Researcher: This site on a bacterial phosphohydrolase of the protein tyrosine phosphatase superfamily (DUF442 family) mixes greasy side chains with acids and backbone groups. How does a binder cover the former without stranding the latter away from water?

The target is: MTTKDIFNFIQISDVISTSGQPTPFEFEVIADAGFQHVINLAMHDSDNALPEEGSYVAEAGMNYFHIPVPFDAPTIDHLQLFLKQMSILEGDKIWVHCALNHRISAFMQHYQRSVMHRTDDEIIPMVSSWEPSEVWQEFIKLDLKDD

The starting 93-residue minibinder is: SKEELKKELLEIIKEMKEEVEEVFTDDPEKFAEAFIEKAEKWEEKVKKLVETDDPEIKELAEMVLNYLKVHKMIAHDPEAVFEMIDYLEELVQ

Structure prediction before any mutation:
């Protein structure tokens, strides 16, 4: 078992990886790979949510951050909070997940473009099996510099 | 007892494969409804193995349980469901 076996795993960079919901044991796998922080964007009440996730993450020696994003209602405020959290942790190995890596895939489009300054050819694609709804298509097009 | 528990988990996965093949239809929503109903029954069986004292079996059962829950969310894609079952069978062997 390696981090690549975690559901819908995507490596964004040497220090940022994303996935769907890890199992309790998989947090130990993540920590053994040198990750220091886990950011969860899933709602607490999703079917595969782990009620004690913060305990599993802490017992594996990592820090846990939870920014719940309703799947049908992502907002620019959610995105801005996520980007601030990533900025605080910059330089460390960060694992970011939700239930299916759908929300995170969309958030990471913004992160790659605006923070990593990747061109369209450099951007790591979203989960290939996901066809974003209209809400998520609009979310992906948000302009971070709108006042 | 480890060997017996592993065999039990594998038998559940083989039942999943047979039952999903039986309910397959080219109507994605009907397939999803049938899969979700059956997956809830399989989750109950797998949960009993999550409660075992054997840490290796507990880890495998937790993985199977999570994959069932995830694939209920995307059950309108039958190909993903079949791929998941094949993966779980390999994982437990």
């Amino acid at each position: 078992m390696t981090t690549k076996d975690i559901f819908n795993f995507i490596q964004i960079s040497d220090v940022i990886s994303t996935s769907g919901q890890p199992t309790p044991f998989e947090f130990e796998v993540i920590a053994d790979a040198g990750f220091q922080h886990v950011i969860n964007l899933a709602m607490h009440d999703s079917d595969n949510a782990l009620p004690e996730e913060g305990s599993y993450v802490a017992e594996a020696g990592m820090n846990y951050f939870h920014i719940p994003v309703p799947f049908d209602a992502p907002t620019i405020d959610h995105l801005q909070l996520f980007l601030k959290q990533m900025s605080i942790l910059e330089g460390d190995k960060i694992w970011v997940h939700c239930a299916l890596n759908h929300r995170i895939s969309a958030f990471m489009q913004h992160y790659q473009r605006s923070v990593m300054h990747r061109t369209d050819d450099e951007i790591i694609p979203m989960v290939s099996s996901w066809e974003p709804s209209e809400v998520w298509q609009e979310f992906i097009k948000l302009d971070l510099k709108d006042d | 007892s480890k060997e017996e528990l592993k065999k039990e988990l594998l038998e559940i996965i083989k039942e999943m494969k047979e039952e999903v093949e039986e309910v397959f239809t080219d109507d994605p929503e009907k397939f999803a409804e049938a899969f979700i109903e059956k997956a809830e029954k399989w989750e109950e069986k797998v949960k009993k193995l999550v409660e075992t004292d054997d840490p290796e079996i507990k880890e495998l059962a937790e993985m199977v349980l999570n994959y069932l829950k995830v694939h209920k969310m995307i059950a309108h894609d039958p190909e993903a469901v079949f791929e998941m079952i094949d993966y779980l069978e390999e994982l437990v062997q």

Modeller: It relies mainly on its third helix. Every structure and binding outcome here is computed, not measured. Each step is compared with the parent, the best design so far, and residues are the binder's unless assigned to the target.

Researcher: Characterise the effect of p.Val70Ser on binding.

Modeller: Favourable: predicted binding improves, making this the parent. Val70, in helix 3, rests against target Phe7 and Leu100. Serine keeps the first contact and hydrogen-bonds to target Asn48, which may explain the gain. His71 also reaches target Phe7, and Met73 target Ala99.

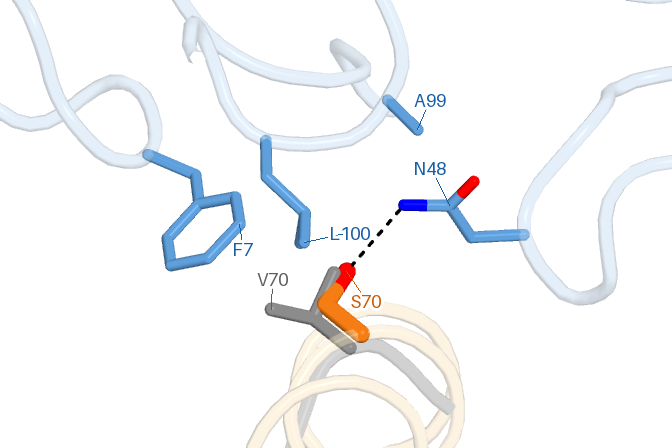
p.Val70Ser, old side chain gray and new orange, with target Phe7, Asn48, Ala99 and Leu100 in blue. Each close-up shows one of several predicted models, with close polar atoms joined by dashes; some don't hold up in repeat predictions, and the text doesn't count them.

Researcher: Tell me what p.Lys69Tyr/p.Ser70Asn does to affinity.

Modeller: It lowers predicted affinity sharply, leaving no reliable pose. Lys69 lies against target Asp47 and Asn48 in the parent. Losing its charge or crowding the serine's site could be responsible.

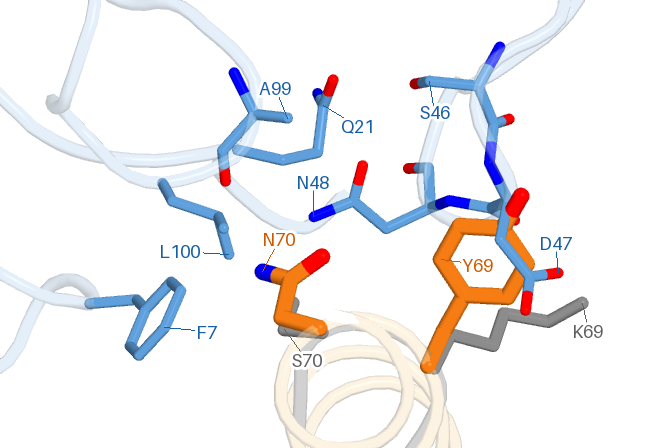
p.Lys69Tyr/p.Ser70Asn overlaid on the parent's pose, near target Phe7, Asp47 and Asn48.

Researcher: Give me a call on p.Asp27Lys/p.Lys58Asn: keep, cut, or indifferent?

Modeller: Cut; modelled binding is far worse, and the binder's placement uncertain. Neither Asp27, in a loop, nor Lys58, in helix 3, consistently touches the target, so contacts don't explain this.

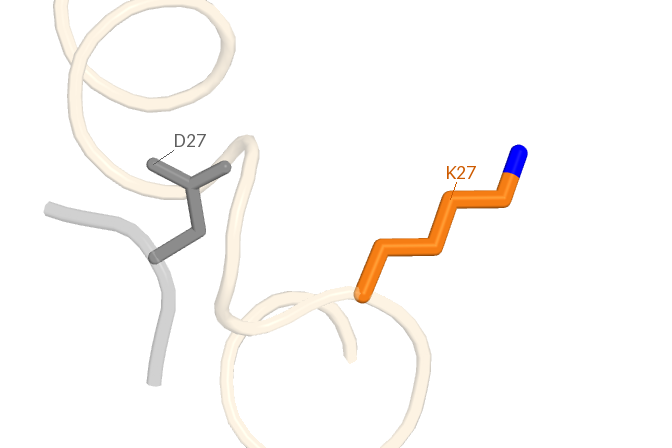
p.Asp27Lys on the parent's pose, with no target residue close enough to draw.

Researcher: Would p.Met63Lys/p.His71Met hurt the binder's grip?

Modeller: No, it should improve it greatly, and both mutations carry forward. Position 63, in helix 3, trades contact with target Met1 for a salt bridge to target Glu26 and a hydrogen bond to target Asp5's backbone. Position 71 leaves target Phe7, which Met84 now meets. Glu62 gains a hydrogen bond to target Phe25's backbone and Ile74 reaches target Leu100, while Lys72 loses its bridge to target Asp47. Lysine plausibly helps, but this step doesn't separate the mutations.

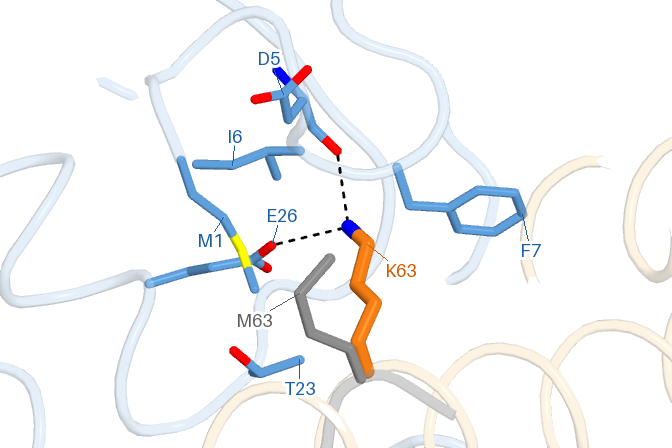
p.Met63Lys with target Met1, Asp5 and Glu26.

Researcher: Would p.Glu59Met/p.Lys63Gly bind less well than the parent?

Modeller: Yes, far less well in the prediction. Glycine cannot make lysine's polar links, and the binder shifts. Glu59, in helix 3, rests on target Phe25; methionine also reaches target Pro24 and Tyr56, apparently without compensating.

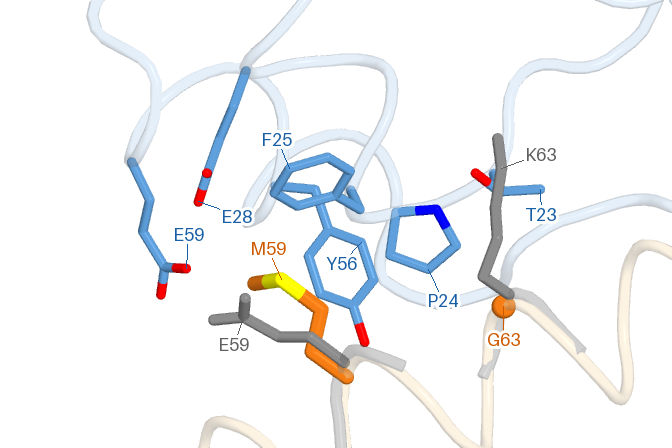
p.Glu59Met/p.Lys63Gly, the parent overlaid on the new pose, near target Pro24, Phe25 and Tyr56.

Researcher: Characterise the effect of p.Val20Ser/p.Met73Glu.

Modeller: Unfavourable: computed binding suffers badly, with no dependable pose. Met73, in helix 3, nestles among target Asp47, Asn48, Ala99 and Leu100, where glutamate would probably face repulsion. Val20, in helix 1, has no steady target contact, though serine could loosen the fold.

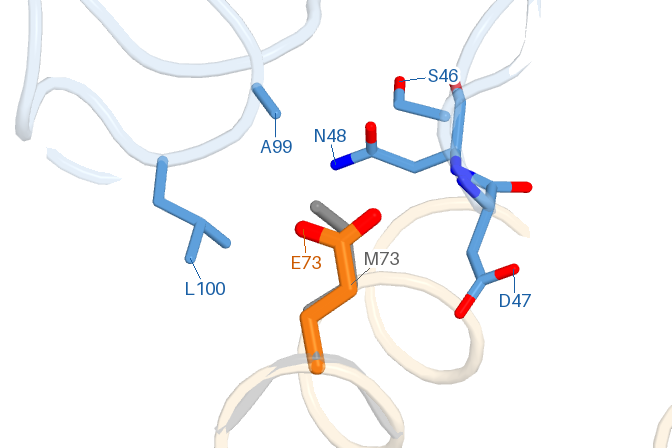
p.Met73Glu on the parent's pose, near target Asp47 and Leu100.

Researcher: What does p.Glu62Leu do to affinity?

Modeller: It lowers predicted affinity greatly. Glu62, in helix 3, lies along target Thr23 and Pro24 and hydrogen-bonds to target Phe25's backbone. Leucine merely grazes the first two, suggesting a poorer fit, although Lys72 regains its salt bridge.

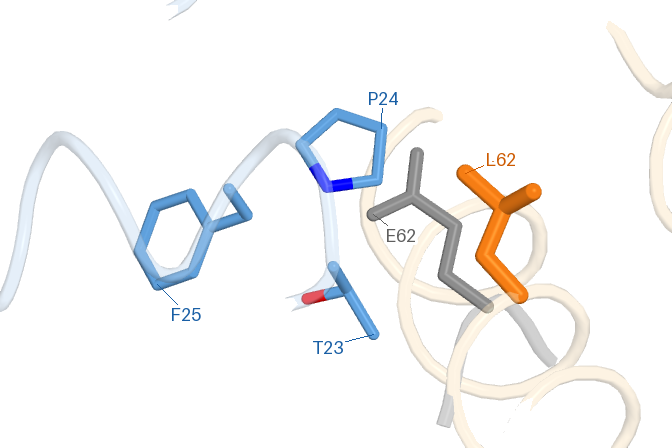
p.Glu62Leu with target Thr23, Pro24 and Phe25.

Researcher: Keep or cut p.Ser70Leu/p.Met73Lys?

Modeller: Cut; expected binding worsens greatly. Leu70 touches target Asn48 without serine's hydrogen bond, and Lys73 retains only target Asp47 of methionine's partners. The binder shifts and Glu62 loses its contacts, perhaps because the nonpolar patch is no longer held.

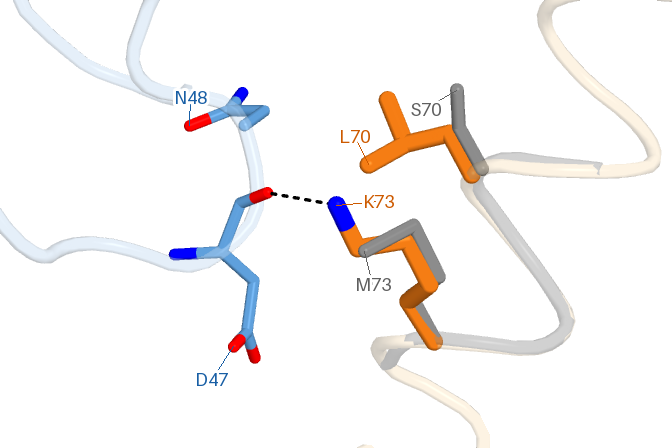
p.Ser70Leu/p.Met73Lys, the parent overlaid on the new pose, near target Asp47 and Asn48.

Researcher: Would p.Glu59Arg/p.Asn66Met hurt the grip?

Modeller: No, predicted binding holds about steady, and the parent stays. Arginine still leans on target Phe25. In helix 3, Met66 swaps asparagine's hydrogen bond to target Gln21's backbone for contact with target Phe7. That packing may offset the losses, which include Glu62's hydrogen bond.

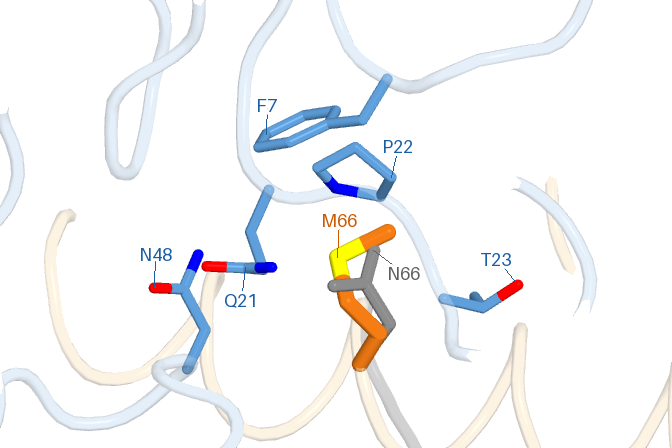
p.Asn66Met with target Phe7, Gln21 and Thr23.

Researcher: Would p.Glu62Thr bind less well?

Modeller: Yes, far less well, as modelled. Threonine keeps target Thr23 but loses target Pro24 and the backbone hydrogen bond. Like leucine, it may lack glutamate's reach.

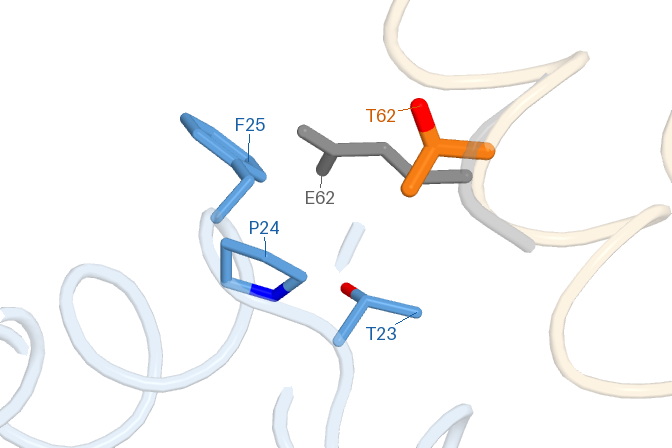
p.Glu62Thr with target Thr23, Pro24 and Phe25.

Researcher: Characterise the effect of p.Glu59Leu.

Modeller: Unfavourable: predicted binding suffers. Leucine keeps target Phe25, and both it and Lys63 now touch target Met1. These added contacts don't account for the decline.

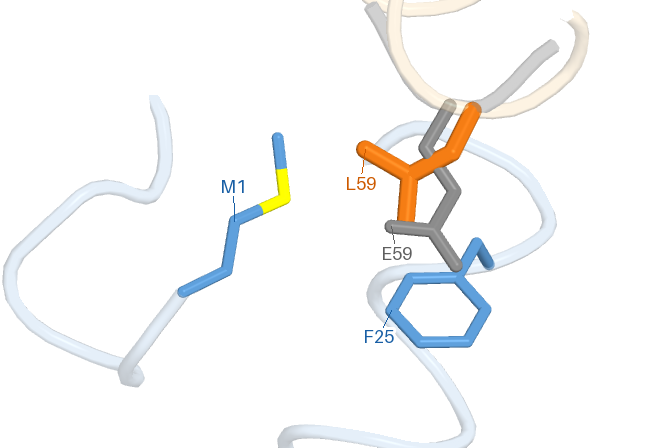
p.Glu59Leu with target Met1 and Phe25.

Researcher: Tell me what p.Ser70Asp/p.Tyr87Phe does to affinity.

Modeller: It lowers computed affinity steeply, and no convincing arrangement emerges. Serine sits by target Phe7 and Asn48, where burying aspartate's charge could be costly. Tyr87, in helix 4, only brushes target Asp5, but losing its hydroxyl may also matter.

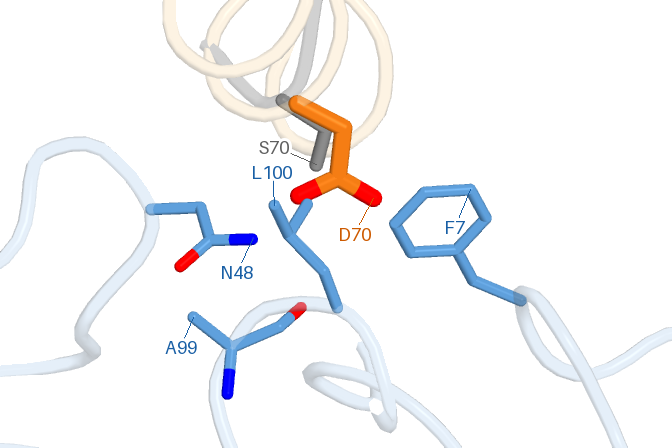
p.Ser70Asp on the parent's pose, near target Phe7 and Asn48.

Researcher: Your call on p.Glu62Lys/p.Asn66His?

Modeller: Cut; predicted binding is much worse. Lys62 has no steady partner, and His66 keeps target Thr23 but loses the bond to target Gln21. The binder moves, pulling Glu59 and Lys69 off their contacts, so this pair may help position the helix.

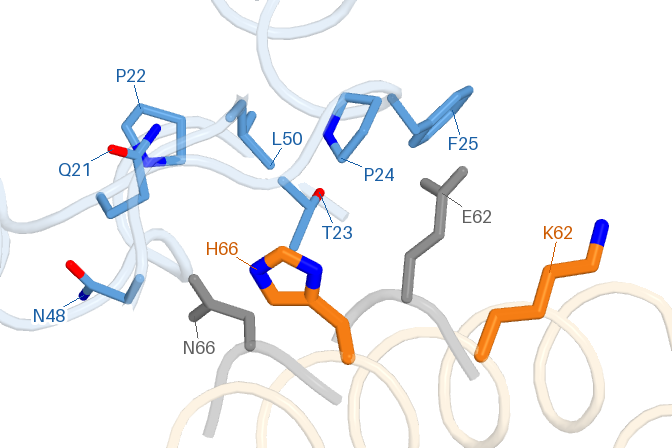
p.Glu62Lys/p.Asn66His with target Gln21, Thr23 and Pro24.

Researcher: Would p.Glu59Met/p.Asp77Leu hurt the grip?

Modeller: Yes, it is expected to weaken it greatly, leaving the pose unresolved. In the parent, Glu59 meets target Phe25 and the loop residue Asp77 skims target Ser129. Both acids become greasy, but the contacts offer no clear cause.

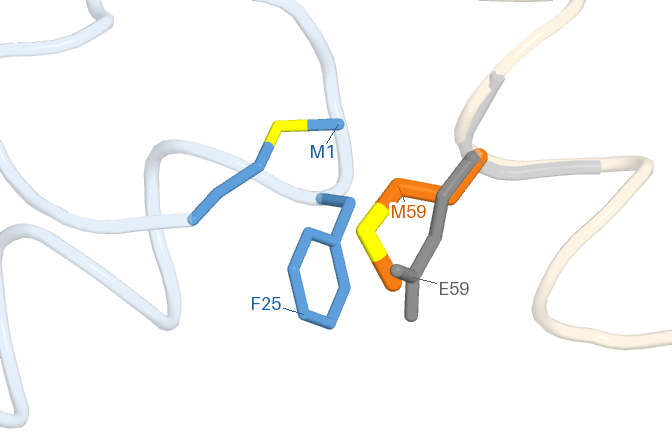
p.Glu59Met on the parent's pose, near target Met1 and Phe25.

Researcher: Would p.Asn66His/p.Met73Tyr bind less well?

Modeller: Yes, far less well by prediction, without a trustworthy pose. Rigid rings may fit poorly where asparagine meets target Gln21's backbone and flexible methionine settles against target Ala99 and Leu100.

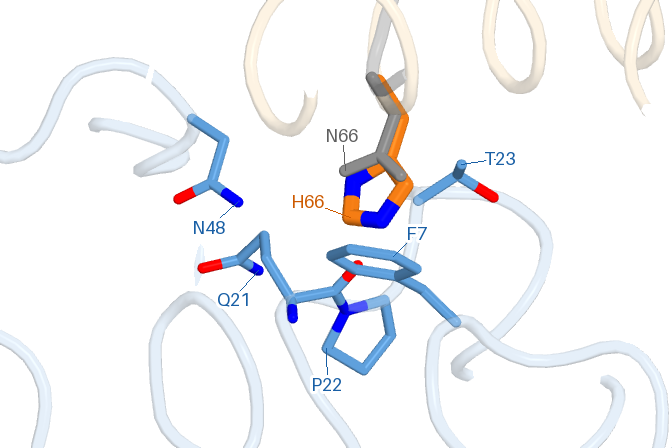
p.Asn66His on the parent's pose, near target Gln21 and Thr23.

Researcher: Characterise the effect of p.Glu59Met/p.Met73Phe.

Modeller: Unfavourable: modelled binding suffers heavily, and the placement is doubtful. Phenylalanine may not match methionine's fit between target Asp47 and Leu100. However, Met59, replacing the glutamate on target Phe25, also appears in other weakened variants.

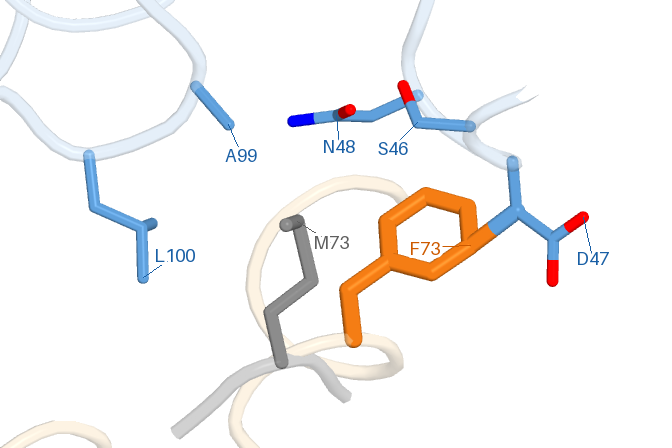
p.Met73Phe with target Asp47, Asn48, Ala99 and Leu100.

Researcher: What does p.Glu59Arg/p.Ser70Met do to affinity?

Modeller: It raises predicted affinity, giving a new parent. Arg59 keeps target Phe25, while Met70 gives up serine's hydrogen bond and spans target Phe7 and Leu100. Asn66 now hydrogen-bonds to target Asn48, and Lys69 to target Asp47's backbone. These gains seem to outweigh losing Glu62's hydrogen bond and some packing, and having Glu43 near the like charge of target Asp47. Neither mutation can be credited alone.

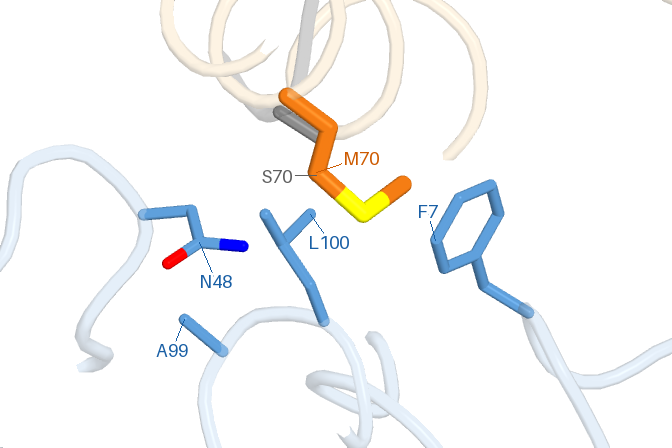
p.Ser70Met with target Phe7, Asn48 and Leu100.

Researcher: Keep or cut p.Asn66Lys/p.Met73Leu?

Modeller: Cut; computed binding worsens greatly, with no credible pose. Lysine probably cannot reproduce asparagine's hydrogen bonds to target Gln21 and Asn48, and branched leucine may fill methionine's space poorly.

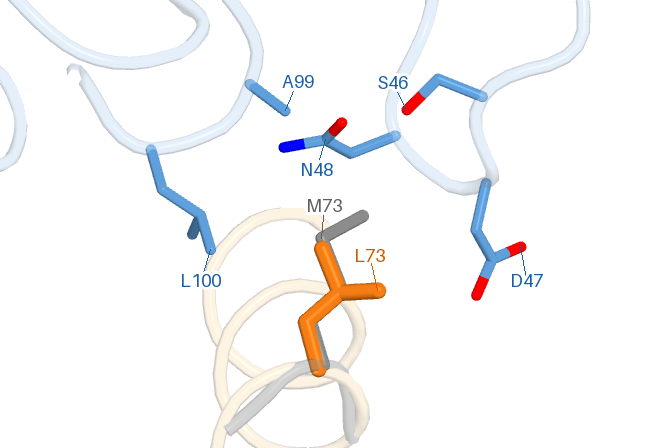
p.Met73Leu on the parent's pose, near target Asn48, Ala99 and Leu100.

Researcher: Would p.Lys63Glu hurt the grip?

Modeller: Yes, predicted binding weakens. The hydrogen bond to target Asp5 goes, and the salt bridge with target Glu26 becomes a meeting of like charges. This single mutation supports a preference for positive charge here.

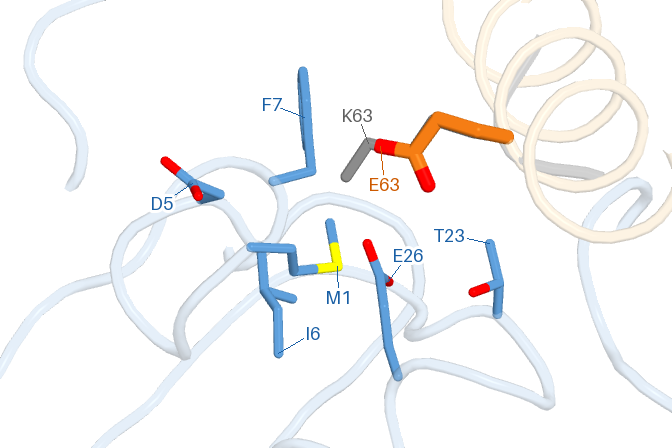
p.Lys63Glu with target Asp5 and Glu26.

Researcher: Which design ranks best overall?

Modeller: The one carrying p.Glu59Arg/p.Met63Lys/p.Val70Met/p.His71Met, predicted to bind far better than the start, with a confidently modelled interface.

Its sequence is: SKEELKKELLEIIKEMKEEVEEVFTDDPEKFAEAFIEKAEKWEEKVKKLVETDDPEIKRLAEKVLNYLKMMKMIAHDPEAVFEMIDYLEELVQ

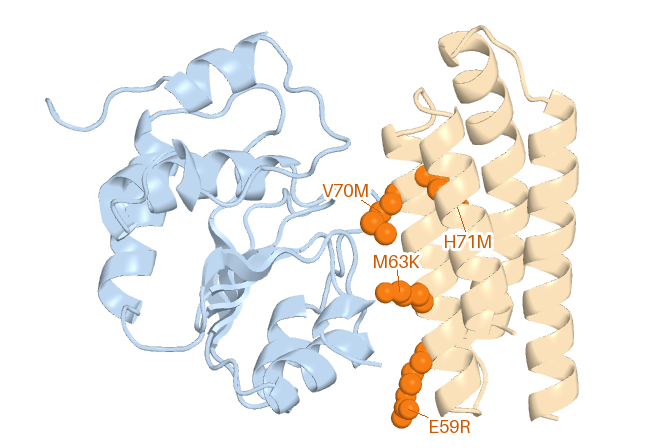
The whole final complex, target pale blue and binder pale orange, with side chains differing from the start as orange spheres.

Researcher: What does this target want from a binder?

Modeller: The predictions favour an interface carried by helix 3. Flexible methionines at 70 and 73 cover target Phe7, Ala99 and Leu100, helped by Tyr67 and by Met84 of helix 4; serine at 70 also outranks valine. Lys63 pairs with target Glu26, and Lys69 and Lys72 with target Asp47. Glu62 supplies reach along target Thr23 and Pro24, and Arg59 rests on target Phe25. Asn66 provides hydrogen bonds, though methionine is tolerated there alongside Arg59.

They disfavour an acid at 63, leucine or threonine at 62, and leucine at 59. Charges, rings or leucine at 73, and aspartate, asparagine or leucine at 70, also look worth avoiding, though that evidence comes only from paired mutations.